# Designing a minibinder against a bacterial high-potential iron-sulfur protein

Target, high-potential iron-sulfur protein: MSNLNRRTFFKISAGTIIGVTAGSISLSALAAEQLKLDDPLAAAMRYSHKSEIADQNCNNCSLVQGEAGPEWRPCAIFPGKLVASEGWCAAWAKKAA

Starting binder: SGEEKKEELEKAKETIQSNLKSKVEEVAEENPEEAEEVEEQREAIWERIRGIIDEVLEEEEES

Modelled complex:
């Protein structure tokens, strides 16, 4: 039992953090922003819109949030931003299931 | 500028650490039995992210 929970840490959290904003009205503006490659954090994490690694991308990363399917999804380490589902970054962590 | 980028990265480290810690606390409330394992995962992920950001910050200082 505990082995599965280690690999599904973000999955078991159940809730997803969908963007954090200063003030309620600005939520829609921030939640719509796609992460830019020139963002200092994105550059530091070597983020790319297209993964260079065949079996690793945001779709199977434990840090990605929201529903599977959309091309742009929230990510736990890029608050208020959307990452490309086929993208990748150096923080990539294998999703259990 | 390089100073503004450096400040953003240092603030990003604090934000990421806080987000990961909040996730662990949420899991620990719902599944106390798993809290220690989840904290180990948080620490491992955090150390990886911090190391990457610190390396970039060192390169900024050398240029």
């Amino acid at each position: 039992m505990s082995n599965l929970n280690r690999r599904t840490f973000f999955k078991i959290s159940a809730g997803t953090i969908i963007g954090v904003t200063a003030g309620s009205i600005s939520l829609s503006a921030l939640a719509a922003e796609q992460l830019k490659l020139d963002d200092p954090l994105a550059a530091a994490m070597r983020y790319s819109h297209k993964s260079e690694i065949a079996d690793q991308n945001c779709n199977n990363c434990s840090l990605v949030q929201g529903e599977a399917g959309p091309e742009w999804r929230p990510c736990a380490i890029f608050p208020g931003k959307l990452v490309a589902s086929e993208g990748w970054c150096a923080a990539w962590a294998k999703k259990a299931a | 500028s390089g100073e503004e980028k450096k400040e953003e990265l240092e603030k990003a480290k604090e934000t990421i650490q806080s987000n990961l810690k909040s996730k662990v606390e949420e899991v620990a409330e719902e599944n106390p039995e798993e809290a220690e394992e989840v904290e180990e995962q948080r620490e491992a992920i955090w150390e990886r992210i911090r190391g990457i950001i610190d390396e970039v910050l060192e390169e900024e200082e050398e240029s």

Every structure and every effect on binding described here comes from computation, not from experiment.

## Step 1: Ala12Gly and Glu34Lys

In the binder, Ala12 of helix 1 rests against target Leu41, while Glu34 in the loop has no lasting contact. Which is predicted to bind more strongly, this variant or the starting design?

Result: The starting design, which remains the incumbent. The variant cannot be placed reliably on the target. Glycine removes the methyl group that meets target Leu41 and tends to loosen helices, making it the likelier cause, though neither substitution is tested alone.

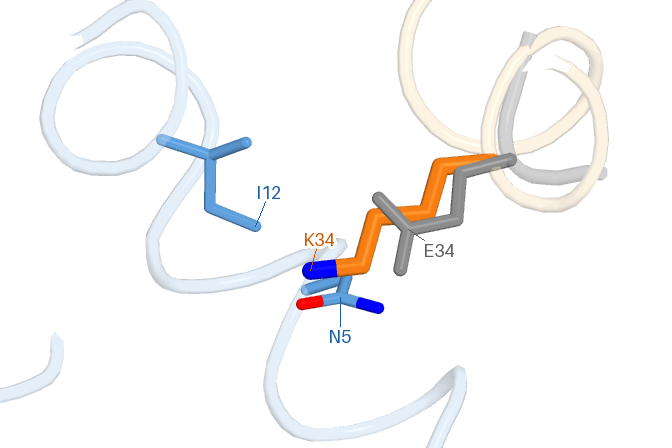
Glu34Lys overlaid on the earlier pose, with the old side chain gray, the new one orange, and target Asn5 and Ile12 blue. Only one of the repeated predictions is pictured each time, with dashes for its possible hydrogen bonds; the discussion ignores those that don't recur across predictions.

## Step 2: Glu8Ala, Lys23Leu and Gly51Pro

Binder Glu8 lies against target Pro40; Lys23 in helix 1 and Gly51 in helix 2 have no stable partner. Is it true that these substitutions leave predicted binding unaffected?

Result: No, it drops, and the incumbent stays. No dependable bound arrangement emerges. Proline lacks a backbone hydrogen-bond donor and may distort helix 2 beside binder Ile52, which contacts target Met45 and Ala90.

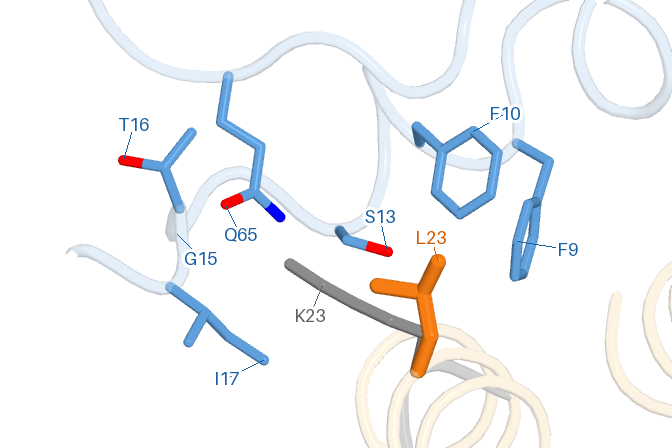
Lys23Leu overlaid on the earlier pose, near target Phe10, Ser13, Thr16 and Gln65.

## Step 3: Lys23Leu and Arg42Tyr

Neither Lys23 nor Arg42, in the binder's second helix, holds a steady contact. Would this pair hurt the modelled grip?

Result: No, it is predicted to improve it, and the variant becomes the incumbent. The binder shifts, Leu23 grazes target Gln65 and Ala76, and Tyr42 hydrogen-bonds to the backbone of target Ser62. These uncharged partners may suit the new side chains better than flexible, charged ones, but the credit cannot be divided.

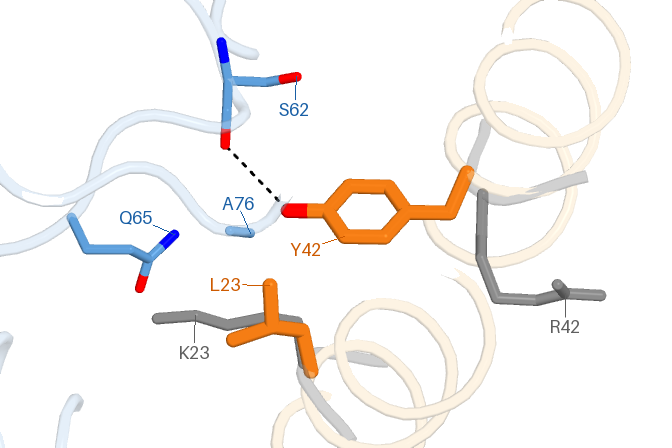
Lys23Leu and Arg42Tyr with target Ser62, Gln65 and Ala76.

## Step 4: Glu7Ala, Thr15Glu and Glu55Asp

Thr15 in binder helix 1 sits against target Pro79, while Glu7 and Glu55 make no regular contact. Is predicted binding up, down or flat?

Result: Flat, so the incumbent stays. Glu15 still meets target Pro79, plausibly through its methylene groups. Binder Gln41 and Arg48 lose hydrogen bonds to the target backbone at Lys94 and Ala90, respectively, at no evident net cost.

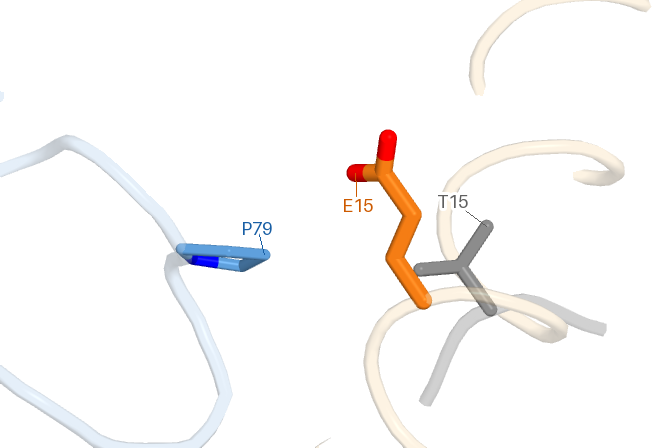
Thr15Glu beside target Pro79.

## Step 5: Leu9Phe, Asn19Met and Ile45Met

Binder Leu9 contacts target Pro40 and Leu41, Asn19 hydrogen-bonds to the backbone of target Ala76, and Ile45 nestles against target Leu63 and Ala93. Does the variant or the incumbent rank higher in predicted binding?

Result: The incumbent, by a wide margin. The variant finds no convincing placement. Methionine cannot reproduce the asparagine hydrogen bond, and the other two substitutions reshape existing hydrophobic contacts, so any of the three could be responsible.

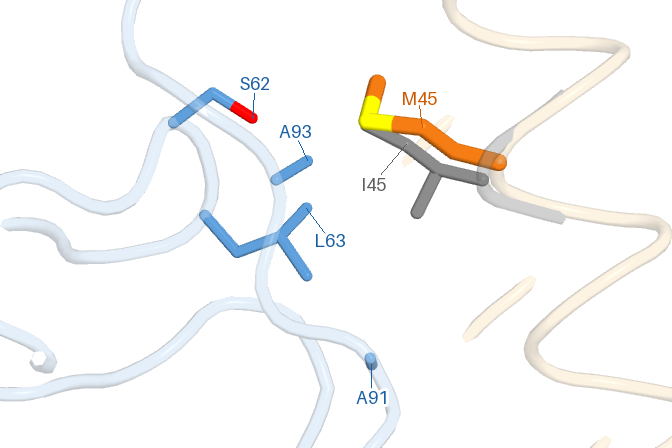
Ile45Met overlaid on the earlier pose, with target Ser62, Leu63, Ala91 and Ala93.

## Step 6: Glu8Ala, Glu33Gly and Gln41His

Binder Glu8 touches target Pro40, loop residue Glu33 has no fixed partner, and Gln41 in helix 2 hydrogen-bonds to the backbone of target Lys94. Is computed binding unaffected by replacing them?

Result: No, it rises, and all three are carried forward. Ala8 keeps the contact with target Pro40. His41 hydrogen-bonds to target Ser62, against which binder Tyr42 now packs. A closer fit around that serine may explain the gain, although histidine's contribution is not isolated.

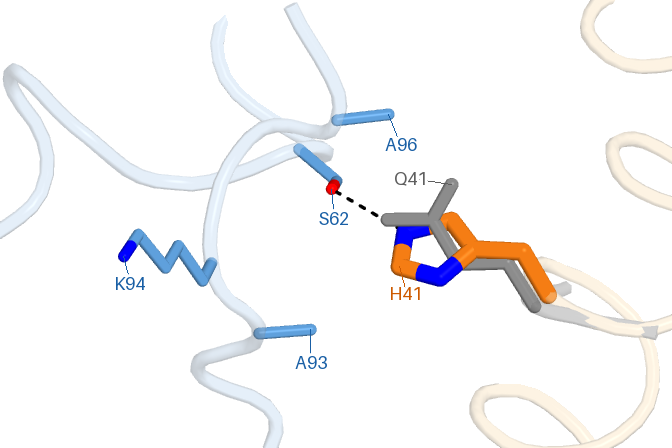
Gln41His with target Ser62, Ala93, Lys94 and Ala96.

## Step 7: Leu57Ile and Glu62Ala

Both residues lie toward the end of binder helix 2, without persistent target contacts. Would replacing them weaken the predicted hold?

Result: No, modelled binding improves, and both join the incumbent. Neither new side chain engages the target, so the contacts do not explain the gain.

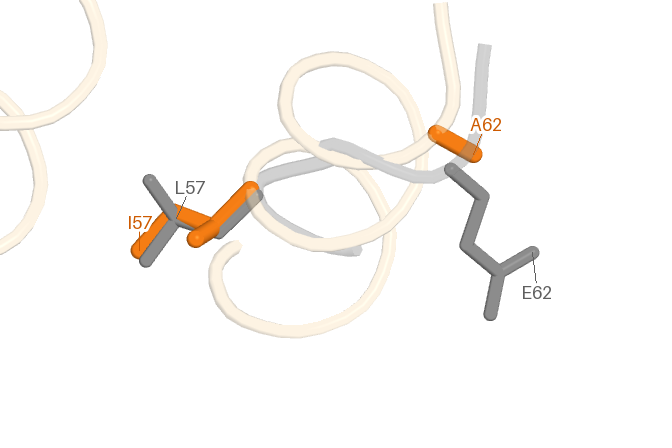
Leu57Ile and Glu62Ala, with no target residue close enough to draw.

## Step 8: Lys5Ala and Thr15Glu

In binder helix 1, Lys5 brushes target Pro40 and Thr15 leans on target Pro79. Up, down or flat: where does predicted binding go?

Result: Down, and the pair is dropped. Both contacts persist, offering no explanation. Thr15Glu is tolerated in step 4, where another acidic residue is removed, so the cost may come from losing Lys5 or from the binder's more negative overall charge.

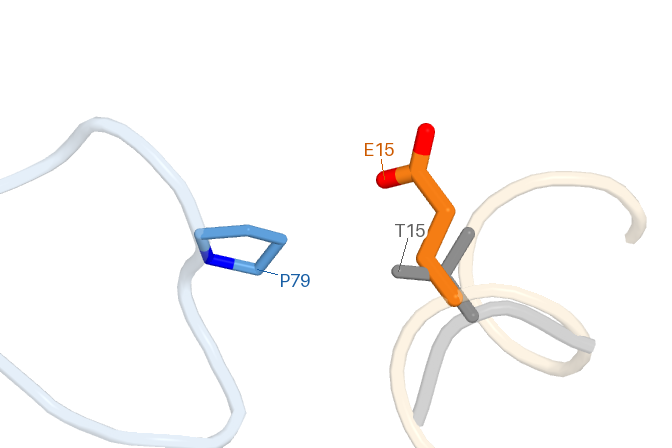
Thr15Glu next to target Pro79.

## Step 9: His41Asn and Ile52Leu

In binder helix 2, His41 hydrogen-bonds to target Ser62, and Ile52 presses against target Met45 and Ala90. Which is expected to bind more tightly, variant or incumbent?

Result: The incumbent, by far. Leu52 keeps the same partners, but Asn41 has no steady contact and binder Tyr42 stops packing against target Ser62. The smaller asparagine probably cannot support this patch, though leucine's different branching may also matter.

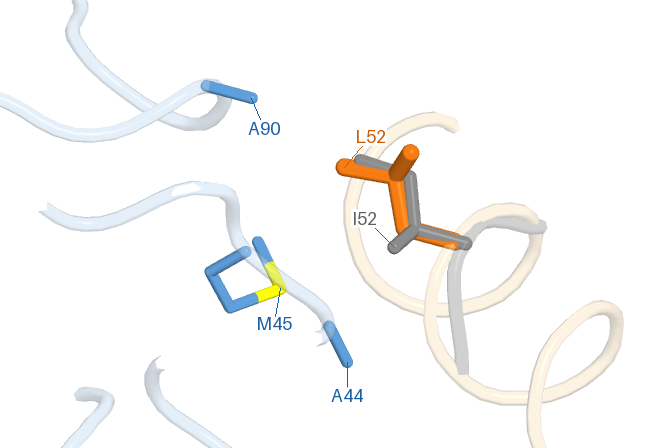
Ile52Leu with target Ala44, Met45 and Ala90.

## Step 10: Leu20Phe and Ile53Tyr

Leu20 in binder helix 1 just reaches target Leu63, and Ile53 in helix 2 contacts target Leu41. Is it true that two aromatic replacements leave modelled binding unchanged?

Result: No, it falls sharply, and neither is kept. Phe20 meets target Leu63 and Ile77, while Tyr53 meets target Ala44 and Met45. Despite some new contacts elsewhere, binder Ile16, Tyr42 and Ile49 lose their packing against target Leu41, Ser62 and Ile77, respectively. The bulky rings may displace neighbours that already fit well.

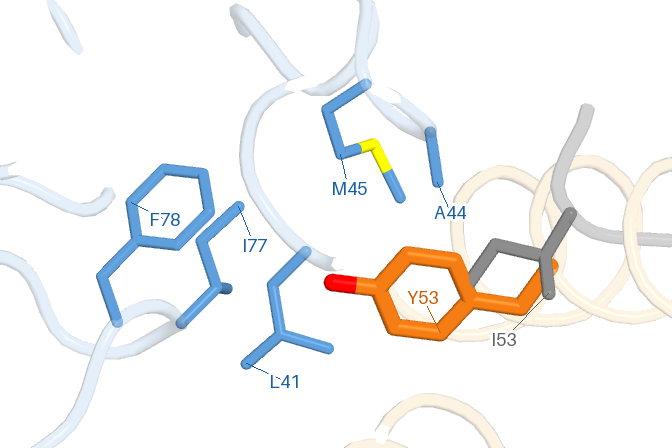
Ile53Tyr among target Leu41, Ala44, Met45, Ile77 and Phe78.

## Step 11: Lys5Ala, Thr15Glu and Asn31Asp

Binder Lys5 skims target Pro40, Thr15 contacts target Pro79, and loop residue Asn31 has no consistent partner at this stage. Would this variant hurt the predicted grip?

Result: Yes, computed binding weakens, and the incumbent stays. The substituted positions keep their contact patterns. Binder Ala8 gains packing against target Pro40, and His41 replaces Tyr42 in packing against target Ser62. As in step 8, losing Lys5 or adding negative charge may be the cause.

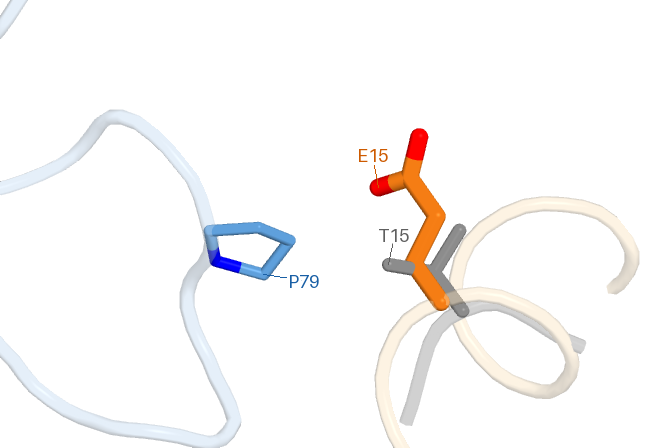
Thr15Glu and target Pro79.

## Step 12: Leu9Trp and Thr15Phe

On binder helix 1, Leu9 lies against target Pro40 and Leu41, and Thr15 against target Pro79. Does expected binding go up, go down or stay flat?

Result: Far down, so both are discarded. The rings keep those partners and other contacts appear, but binder Ala12 loses target Leu41 and binder Val56 loses target Ala44. The added bulk plausibly holds these small side chains off the surface.

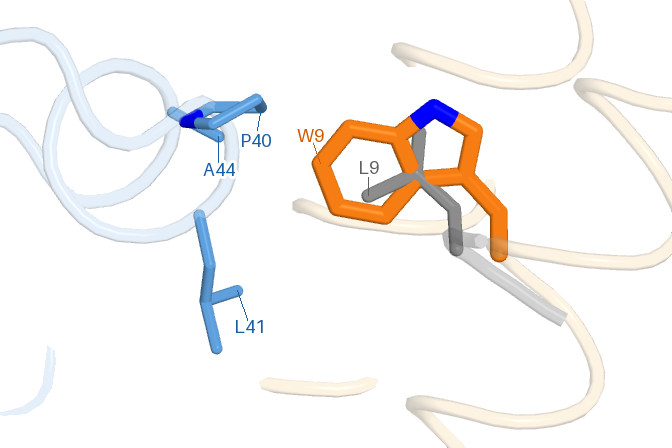
Leu9Trp with target Pro40, Leu41 and Ala44.

## Step 13: Glu58Arg and Glu60Ile

These glutamates near the end of binder helix 2 make no sustained target contact. How does the variant rank against the incumbent in predicted binding?

Result: The variant appears stronger and becomes the incumbent. Neither new residue engages the target, but binder Arg48 gains a hydrogen bond to the backbone of target Ala90. The effect is presumably indirect, perhaps through reduced repulsion within this acidic stretch of helix.

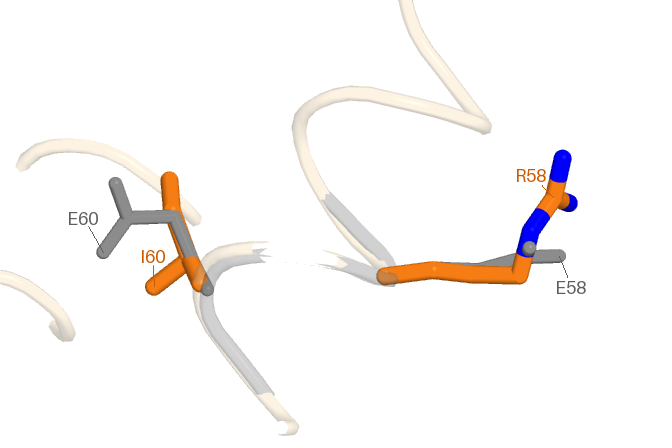
Glu58Arg and Glu60Ile, with no target residue near enough to show.

## Step 14: Glu29Arg and Val38Ala

Glu29 in binder helix 1 has no stable partner, while Val38 in helix 2 rests on target Phe10. Is it true that predicted binding is unaffected?

Result: Yes, essentially, and the incumbent stays. Neither new residue holds a contact, and binder His41 takes over from Tyr42 in packing against target Ser62. The valine contact seems dispensable, unless Arg29 offsets its loss.

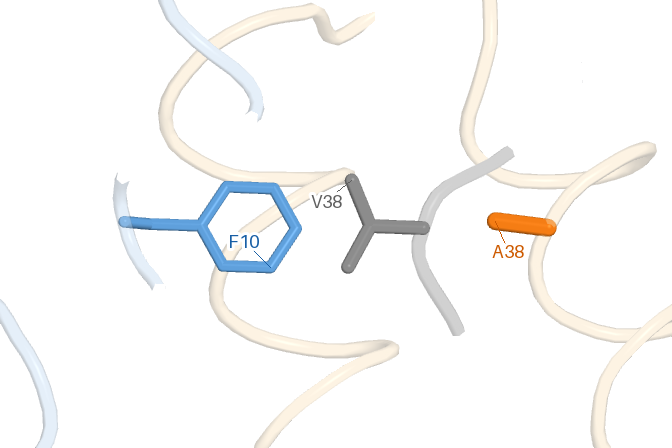
Val38Ala beside target Phe10.

## Step 15: Glu26Lys and Glu34Lys

Binder Glu26, in helix 1, lightly touches target Ser13 and Thr16, and loop residue Glu34 grazes target Phe9 and Phe10. Would reversing both charges hurt the modelled grip?

Result: No, binding is predicted to hold steady, and neither is adopted. The binder repositions, with Lys26 brushing target Gln65 and Lys34 making no lasting contact. These glancing contacts seem to matter little, and extra positive charge is not automatically helpful.

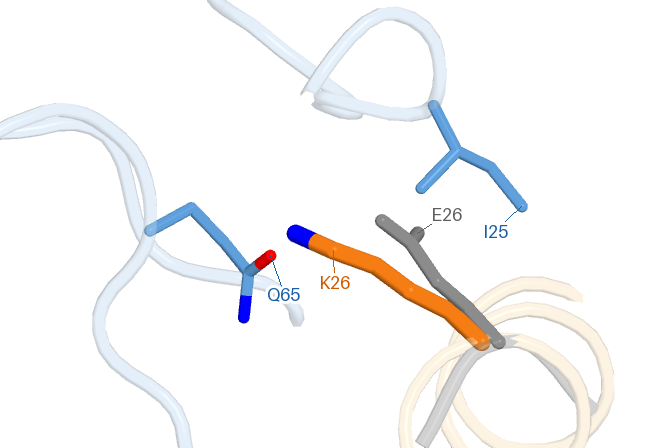
Glu26Lys with target Ile25 and Gln65.

## Step 16: Gly2Lys and Lys21Asp

Neither of these residues in binder helix 1 regularly touches the target. Is computed binding up, down or flat after the substitutions?

Result: Down, leaving the incumbent in place. The new residues also lack partners, so contacts give no explanation. Aspartate is a poor helix former and might unsettle the stretch near binder Asn19.

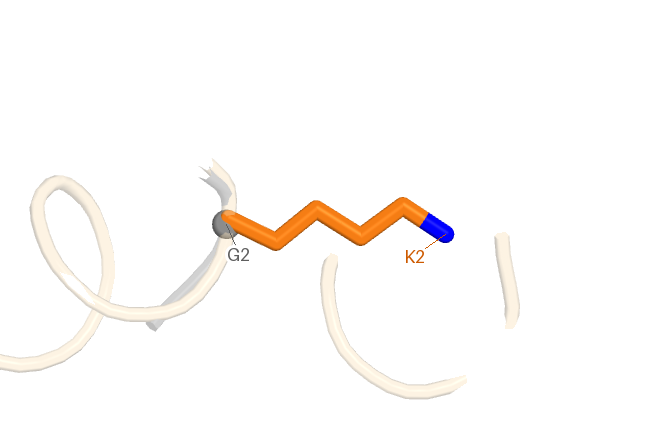
Gly2Lys, with no target residue within drawing range.

## Step 17: Val38Ala and Val56Ala

Along binder helix 2, Val38 meets target Phe10 and Val56 meets target Ala44. Which has the stronger predicted binding, variant or incumbent?

Result: Neither; they look equivalent, and the incumbent stays. Ala38 loses its contact and Ala56 only skims target Ala44. As the binder shifts, Tyr42 moves its packing from target Ser62 to Leu63 and His41 settles against the serine, which may compensate.

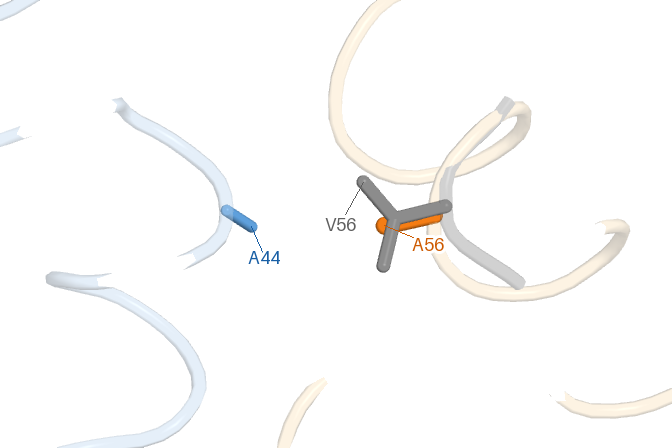
Val56Ala beside target Ala44.

## Step 18: Asn19Thr and Ser22Ile

In binder helix 1, Asn19 hydrogen-bonds to the backbone of target Ala76, and Ser22 just reaches target Ile18. Do these substitutions leave expected binding unaffected?

Result: Yes, about the same, so they are not carried forward. Thr19 packs against target Ala76, Ile22 has no steady partner, and binder Thr15 loses target Pro79. Packing by a compact side chain may make up for the lost hydrogen bond.

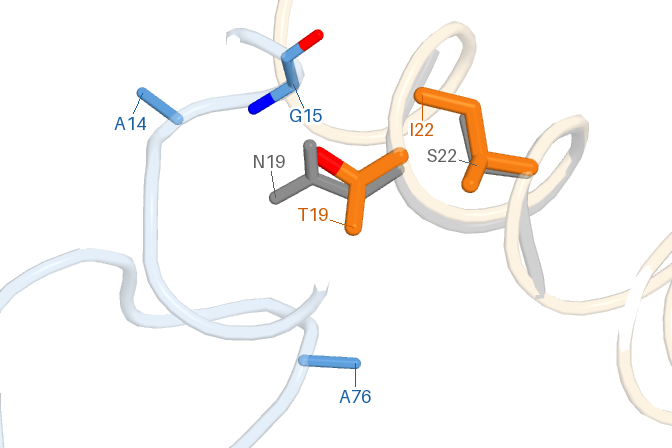
Asn19Thr and Ser22Ile with target Ala14, Gly15 and Ala76.

## What does this target want from a binder?

The best design is the incumbent from step 13, predicted to bind far better than the start, with a confidently modelled interface. It carries Glu8Ala, Lys23Leu, Glu33Gly, Gln41His, Arg42Tyr, Leu57Ile, Glu58Arg, Glu60Ile and Glu62Ala.

Final binder: SGEEKKEALEKAKETIQSNLKSLVEEVAEENPGEAEEVEEHYEAIWERIRGIIDEVIREIEAS

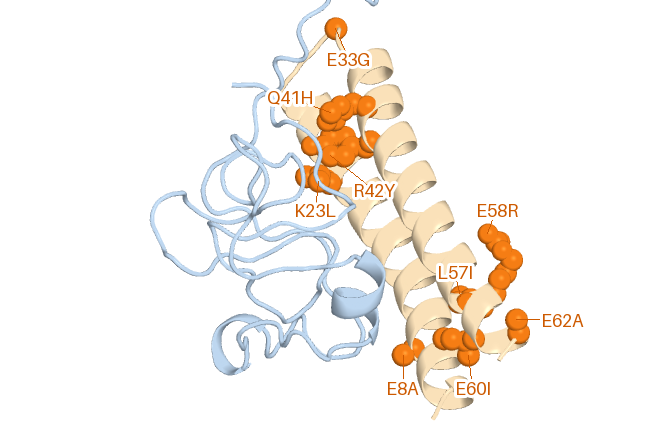
The whole final complex, with the target pale blue, the binder pale orange and side chains that differ from the start as orange spheres.

The predictions favor an aliphatic core. Binder Leu9, Ala12, Ile16 and Ile53 gather around target Leu41, while binder Ile45, Ile49 and Ile52 cover target Met45, Leu63, Ile77, Ala90, Ala91 and Ala93.

Around that core, they favor rings capable of hydrogen bonding, binder His41 and Tyr42, at target Ser62, and retain binder Arg48 as a donor to the target backbone from Ala90 to Trp92. In the final model, binder Glu30 and Asn31 also hydrogen-bond to target Ser13 and Lys11, binder Glu37 forms a salt bridge with target Arg6, and binder Leu23 and Val27 meet target Ile18 and Phe10. Binder position 19 appears to accept asparagine or threonine, and positions 38 and 56 tolerate alanine.

The predictions disfavor variants with large aromatics at binder positions 9, 15, 20 and 53, helix breakers at 12 and 51, His41Asn with Ile52Leu, or Lys5Ala with Thr15Glu. They favor a less acidic end to helix 2. Because the substitutions come in groups, each single-position preference remains an inference.